Designing a minibinder against an ASCH domain

The surface this binder covers is a mostly helical stretch of an ASCH domain-containing protein from the Patescibacteria group. It combines phenylalanines and aliphatic side chains with several acidic residues, and runs out to the end of the target chain. Every structure and binding effect described here is a prediction from computation, not a measurement.

The target: MGEIITYKSSPISKYCQMKFGDGDRILISVARSGIKIVKLKWAGLVPSETIFQISTADLFSDNYKFARGRLTERSFALDMLDVFKEIFLKLDSLNEVKEELNLIFVK

The 70-residue starting binder: MSEFDRKGLSFEERAALFKRKVEEAKKKNPKAANRLQRILDFVQGSNMSPSSKEIMLNFLIKSFLRLFGQ

This is the structural model for those sequences.
């Protein structure tokens, strides 16, 4: 099971630090430019590896019909962080997080 | 253009079609199909906006087609 270490939410940004049973930690963050997930080291103090990154503009490149006046890029990115948080809570390791991201975001 | 993109399909109809296709795909690769099913079930039960749910479904359909439809 994943464990939430920190969760902060505002109208324009969110972030969530999670720890897994294998000891690895990640930070999921949303800001003006999009959503980013990084591996943390040194007990969550230092970023070490970008696991996933997508700009809000790239999110809408495949979903153009929903961008015209019905969605904001930030609103979706904020919802996505909560989805990632809930999905990752059921996982046991960083490798499983990477596998799940690769399943959802096929390139 | 896939059968998921037919004109007039609601979110619920597209999600139901996805679930039917995933159920068929379990015969070939049950692990990947079950993972896609679980993600959709979570999205449908979540409190994310209807538009966010549609975007997530589009990502799941893309993943399904890459894994099973090519």
């Amino acid at each position: 099971m994943g464990e939430i270490i920190t969760y902060k939410s505002s109208p324009i940004s969110k972030y969530c630090q999670m720890k897994f049973g294998d000891g690895d930690r990640i930070l999921i963050s949303v800001a003006r430019s999009g959503i980013k997930i990084v591996k943390l080291k040194w007990a969550g103090l230092v970023p070490s590896e970008t696991i996933f990154q997508i700009s809000t503009a790239d999110l809408f490149s495949d979903n153009y019909k929903f961008a015209r006046g019905r969605l904001t890029e930030r609103s979706f990115a904020l919802d996505m962080l909560d989805v990632f948080k809930e999905i990752f809570l059921k996982l046991d390791s960083l490798n499983e997080v990477k596998e799940e991201l690769n399943l959802i975001f096929v390139k | 253009m896939s059968e998921f993109d037919r004109k007039g399909l609601s979110f619920e109809e597209r999600a139901a079609l996805f679930k039917r296709k995933v159920e068929e795909a379990k015969k070939k690769n049950p692990k990947a199909a079950n993972r896609l099913q679980r993600i959709l079930d979570f999205v449908q039960g979540s409190n994310m906006s209807p538009s966010s749910k549609e975007i997530m479904l589009n990502f799941l359909i893309k993943s399904f087609l890459r894994l099973f439809g090519q």

The binder meets the target through its second helix, its third helix and the loop between them. Each round makes one substitution in the parent, the best design so far, and is judged against it.

1. Binder S51, in the third helix, rests against target L71. Does S51Q improve predicted binding, or is it a liability? Neither; it's neutral. Glutamine keeps that contact and reaches target R68, while binder F59 loses touch with target F76. The extra reach brings no net gain, and the starting design remains the parent.

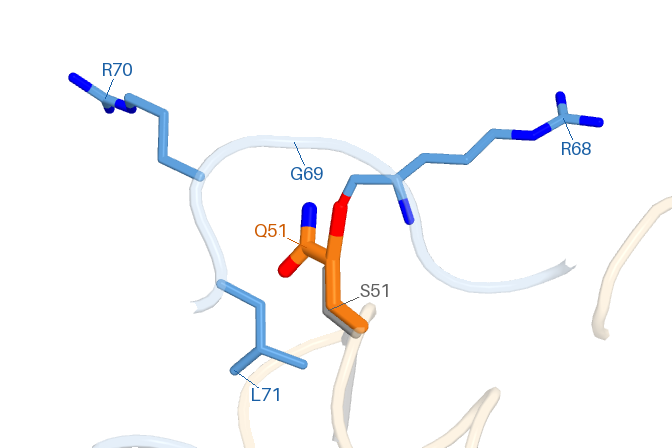
S51Q beside target R68, G69, R70 and L71, with the old side chain in gray, the new one in orange and target residues in blue. These views use one predicted model apiece and draw its polar contacts as dashes; only those that persist from model to model count as bonds in the text.

2. Consider the same serine, leaning on target L71. In predicted binding, is S51E an improvement or a regression? Neither; it performs on par. Glutamate also lies against L71, and binder I55 picks up target F60. The position seems to tolerate a negative charge without profiting from it.

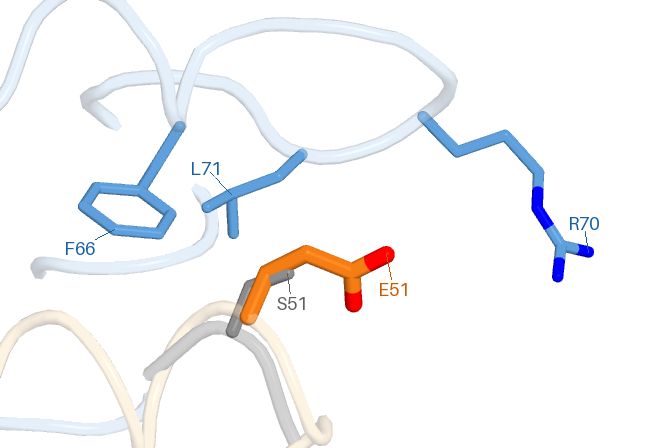
S51E with target F66, R70 and L71.

3. Further along the third helix, binder E54 touches target F66. What happens to predicted affinity when E54R is introduced? It holds steady. Arginine touches the same ring, which suggests that the sign of the charge matters little here. The parent is unchanged.

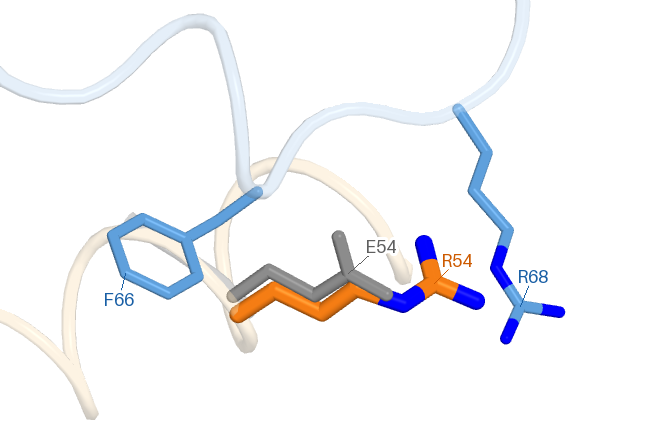
E54R with target F66 and R68.

4. Binder K62, also in the third helix, only grazes target D62. Should K62M be avoided? No, it boosts predicted binding greatly. Methionine settles against target F66, A67, V106 and K107. Elsewhere, binder F42, S51 and E54 gain contacts with target D82, E73 and L71 respectively, while binder R35 loses a hydrogen bond to the backbone of target E99. A flexible nonpolar chain probably suits this largely greasy patch better than lysine, whose charged tip is costly to bury. The K62M variant becomes the parent.

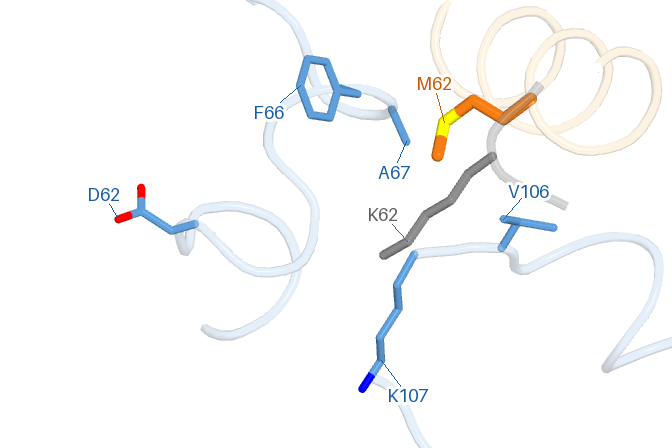
K62M with target D62, F66, A67, V106 and K107.

5. In this parent, binder S51 sits against target E73. Does S51A help predicted binding or hurt it? Neither; it's neutral. Alanine keeps the contact, and binder I55 gains one with target L59. The serine hydroxyl appears dispensable, but the substitution is not carried forward.

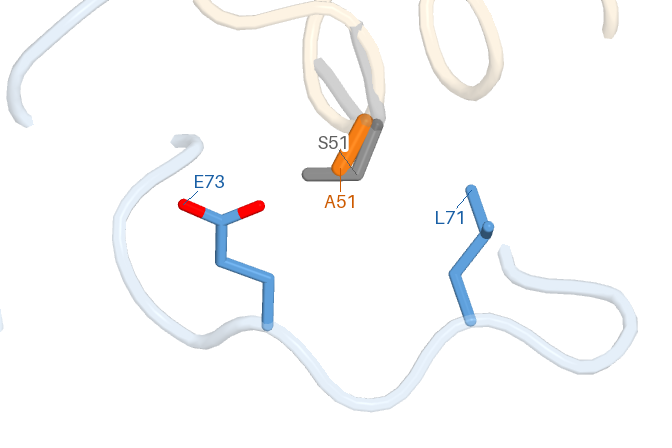
S51A with target L71 and E73.

6. Binder S51 again starts beside target E73. Is the S51F variant predicted to bind better or worse than the parent? Far worse. The ring lies on target R70, L71 and T72 instead. Among other rearrangements, binder E54 loses target L71, and binder N58 trades its packing and hydrogen bond with target A67 for a contact with target F66. Since glutamine and glutamate were tolerated earlier, the likely trouble is the ring's rigid bulk rather than length alone.

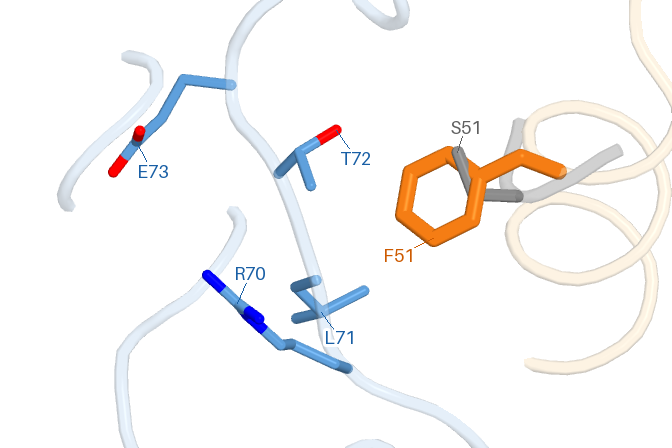
S51F with target R70, L71, T72 and E73.

7. Binder S2, in a loop at the start of the chain, has no lasting contact with the target. What does S2N do to predicted affinity? Affinity holds steady. Asparagine finds no partner either, as is reasonable for a polar exchange away from the interface.

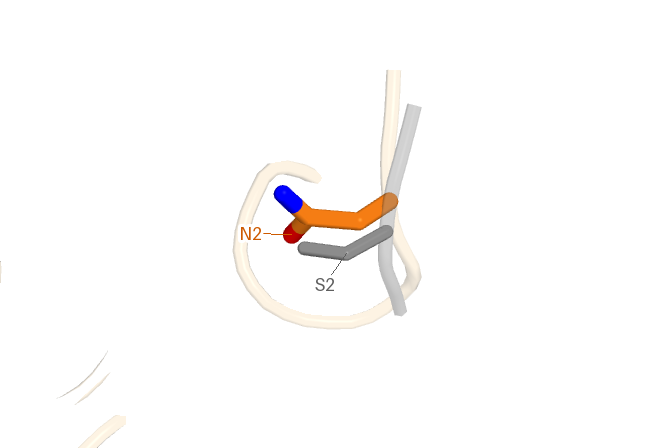
S2N, with no target residue near enough to be drawn.

8. Binder S49, in the connecting loop, hydrogen-bonds to target D79 through both backbone and side chain. Should S49T be avoided? Not necessarily; the prediction is neutral. Threonine keeps both bonds and adds one to target S75. An extra bond may be worth little where water can supply the same thing, and the parent keeps its serine.

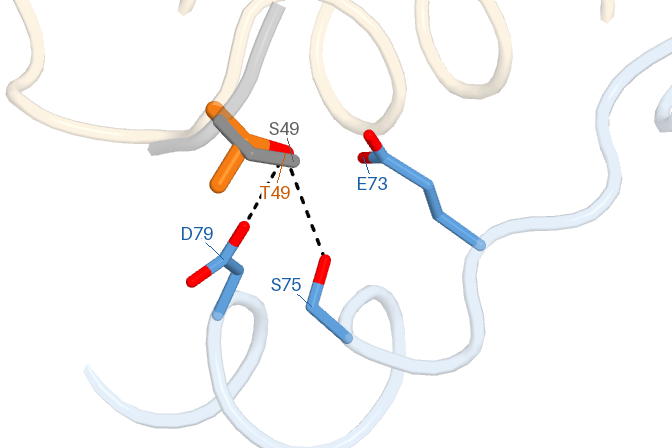
S49T with target E73, S75 and D79.

9. Binder F59, in the third helix, nestles among target Y64, A67, F76 and F105. Does F59Y improve predicted binding, or is it a liability? It's a liability. Tyrosine keeps only F105 of those partners, meets target L59 and hydrogen-bonds to target D62 and N63. The binder shifts on the target, and its N58 loses the bond to the backbone of target A67. The added hydroxyl probably draws the ring toward polar partners and out of a hydrophobic seat, so F59 stays.

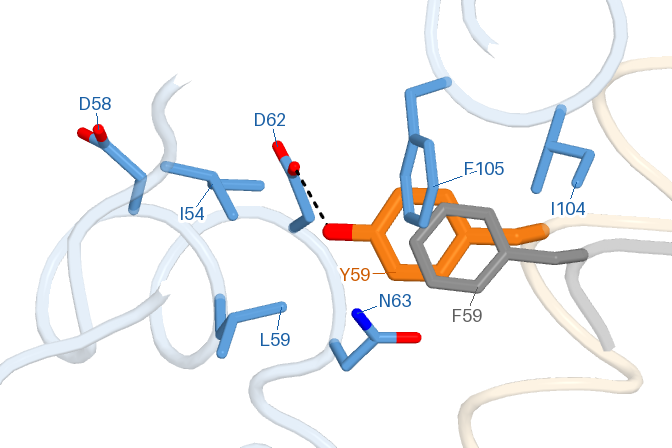
F59Y with target I54, D58, L59, D62, N63, I104 and F105.

10. In the second helix, binder F42 lies across target D82, V83 and E86. In predicted binding, is F42V an improvement or a regression? A large improvement. Valine keeps V83 and E86 and exchanges D82 for target I87. Binder R38 now packs against I87 and hydrogen-bonds to its backbone, and binder I39 reaches target E100, though binder F59 loses target F76. A compact nonpolar side chain seems to let this helix sit closer, bringing its neighbors into play. The variant with both K62M and F42V becomes the parent.

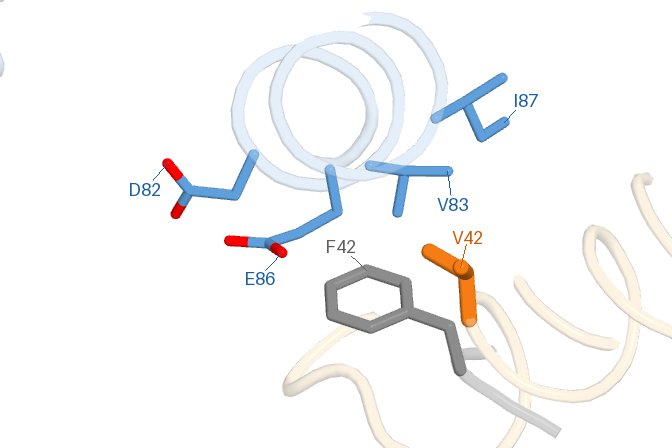
F42V with target D82, V83, E86 and I87.

11. Binder E54 now rests on target L71. What happens to predicted affinity with E54S? It holds steady. Serine makes no consistent contact with the target, while binder M56 gains target F105 and binder M48 loses target F76. The glutamate's contact appears to contribute little.

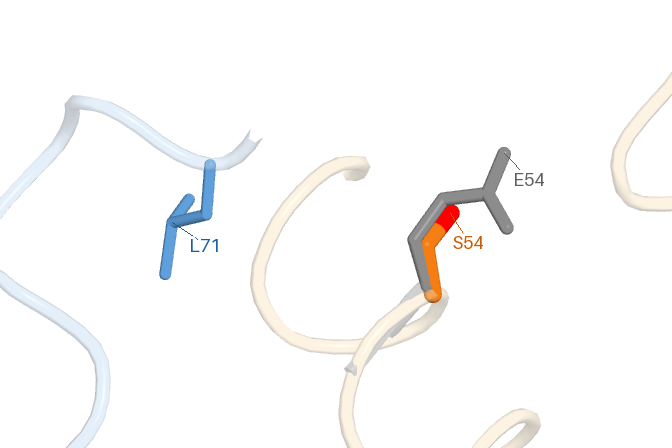
E54S with target L71.

12. Early in the third helix, binder S52 fits against target F76 and D79 and hydrogen-bonds to D79. Should S52E be avoided? Yes, predicted binding drops. Glutamate still touches both residues and bonds to the F76 backbone, but its charge sits close to the acidic target E73 and D79. Binder S49 loses its backbone bond to D79, and binder M56 loses target I104. Crowding and charge repulsion are both plausible causes, and the parent keeps S52.

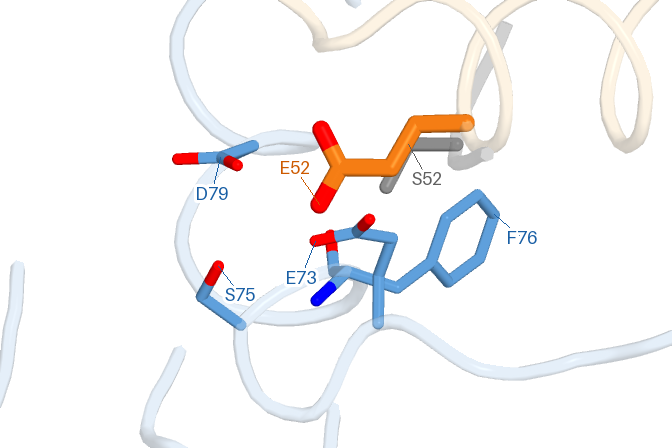
S52E with target E73, S75, F76 and D79.

13. In the current parent, binder S51 both touches target E73 and hydrogen-bonds to it. Does S51A strengthen or weaken predicted binding in this setting? Neither; it's neutral again. Alanine keeps the packing and gives up the bond, which evidently adds little.

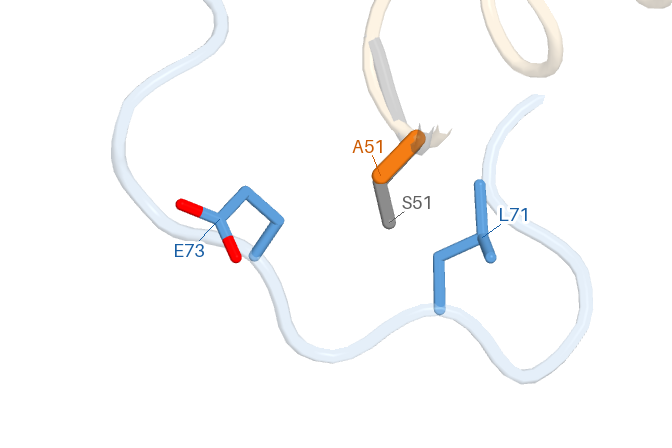
S51A with target L71 and E73.

14. Return to binder E54 and its contact with target L71. Is the E54G variant predicted to be an improvement or a regression? Neither; it performs on par. Glycine has no stable contact with the target. Together with arginine and serine, it suggests that the interface does not depend on this side chain, although glycine is generally a poor choice for helix stability.

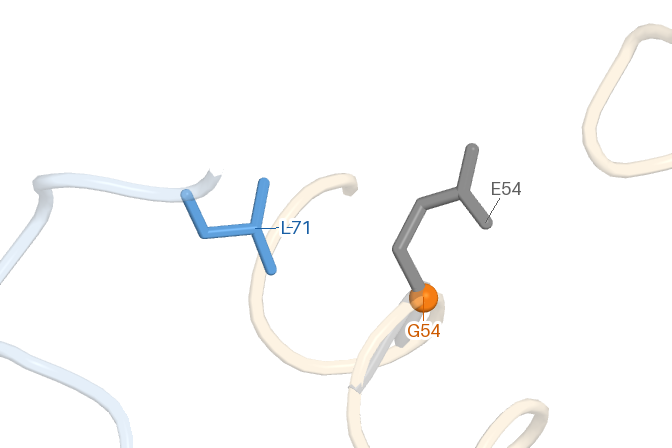
E54G with target L71.

15. The side chain of binder S49 now hydrogen-bonds to target E73 and D79, and its backbone also bonds to D79. How does predicted affinity respond to S49W? It holds steady. Tryptophan loses both side-chain bonds but keeps the backbone one. Serine, threonine and tryptophan all share that bond, so it may be what counts here. The parent is unchanged.

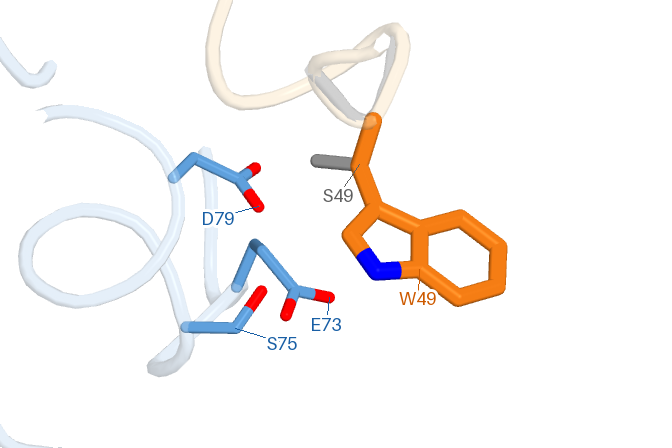
S49W with target E73, S75 and D79.

16. Binder S52 is tucked against target F76 and hydrogen-bonded to target D79. Should S52Q be avoided? Yes, predicted binding drops sharply. Glutamine leaves F76, bonds to target D79 and D82, and packs against D79 and V83. The binder changes position, and its R38 loses hold of target I87 and K90. Glutamine is uncharged, so repulsion cannot explain both setbacks at this position; more likely, neither longer side chain fits where serine does.

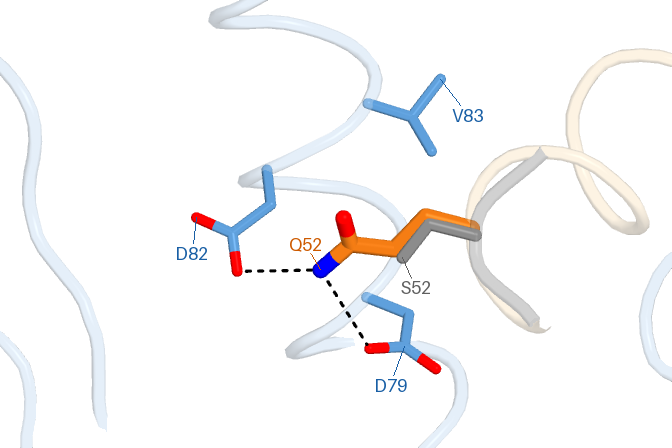
S52Q with target D79, D82 and V83, the old binder laid onto the new pose.

17. Near the end of the third helix, binder R66 leans on target V106. Does R66S improve predicted binding, or is it a liability? Neither; it's neutral. Serine keeps no regular contact with the target, and binder S51 picks up target L71. The arginine seems peripheral, and it stays in the parent.

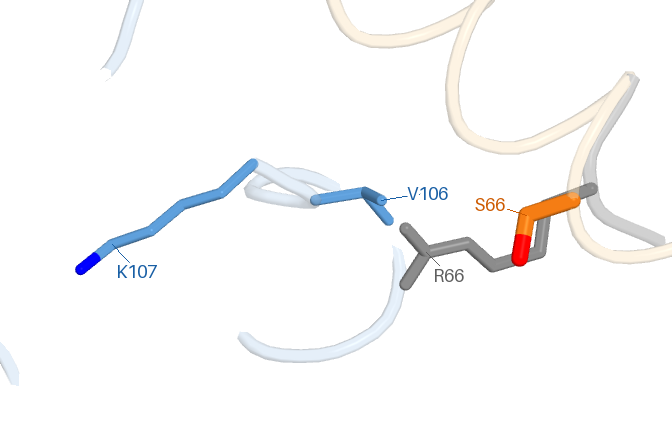
R66S with target V106 and K107.

18. Binder M62 touches target F66, A67, V106 and K107. In predicted binding, is M62F a step up or a step down? Neither; it performs on par. Phenylalanine keeps F66 and K107, while binder F59 gains target F66 and binder R66 bonds to the backbone of target L103. The site appears to want a sizable nonpolar group more than one exact shape. The parent keeps methionine.

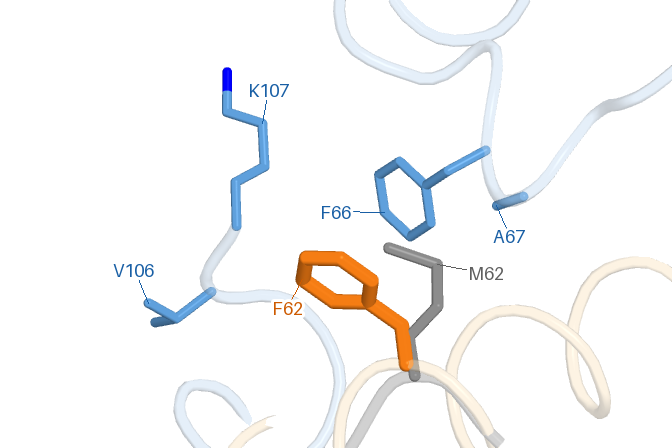
M62F with target F66, A67, V106 and K107.

19. Binder V42 sits against target V83, E86 and I87. What happens to predicted affinity when V42R is introduced? It falls steeply. Arginine reaches target K90, bonds to the I87 backbone and forms a salt bridge with target E100. However, the binder shifts, and its R38 loses target I87 and K90. Like the original phenylalanine, arginine is probably too large for the close fit that valine allows, and the salt bridge does not make up for it.

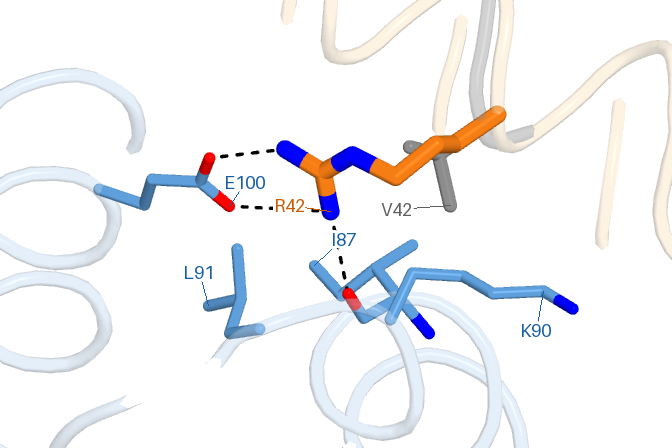
V42R with target I87, K90, L91 and E100, the old binder laid onto the new pose.

The best design overall carries F42V and K62M. It is predicted to bind far better than the starting design, and its interface is modelled with confidence.

Its sequence: MSEFDRKGLSFEERAALFKRKVEEAKKKNPKAANRLQRILDVVQGSNMSPSSKEIMLNFLIMSFLRLFGQ

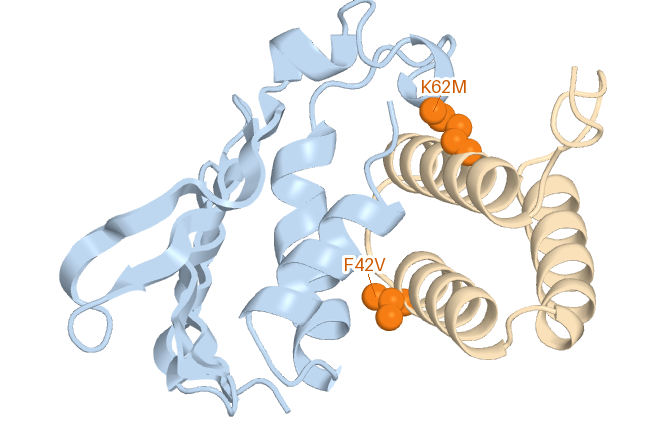
The whole final complex, with the target in pale blue, the binder in pale orange and the side chains that differ from the start as orange spheres.

What does this target want from a binder? The predictions favor nonpolar side chains sized to their sites: a compact valine at binder position 42 against target V83 and I87, phenylalanine at 59 beside target Y64 and F105, and methionine or phenylalanine at 62 against target F66 and the end of the chain. At target D79 they favor a small serine at binder position 52, accompanied by a backbone hydrogen bond from position 49. Binder R35, L36, R38, I39, M48, I55, M56, N58 and S63 also contact the target, but their individual worth is untested.

The side chains at binder positions 49, 51, 54 and 66 are more forgiving, and extra contacts there bring no predicted gain. The predictions argue against large residues at 42, longer ones at 52, phenylalanine at 51, tyrosine at 59 and lysine at 62. Above all, they favor a close fit over new hydrogen bonds or salt bridges that move the binder out of place.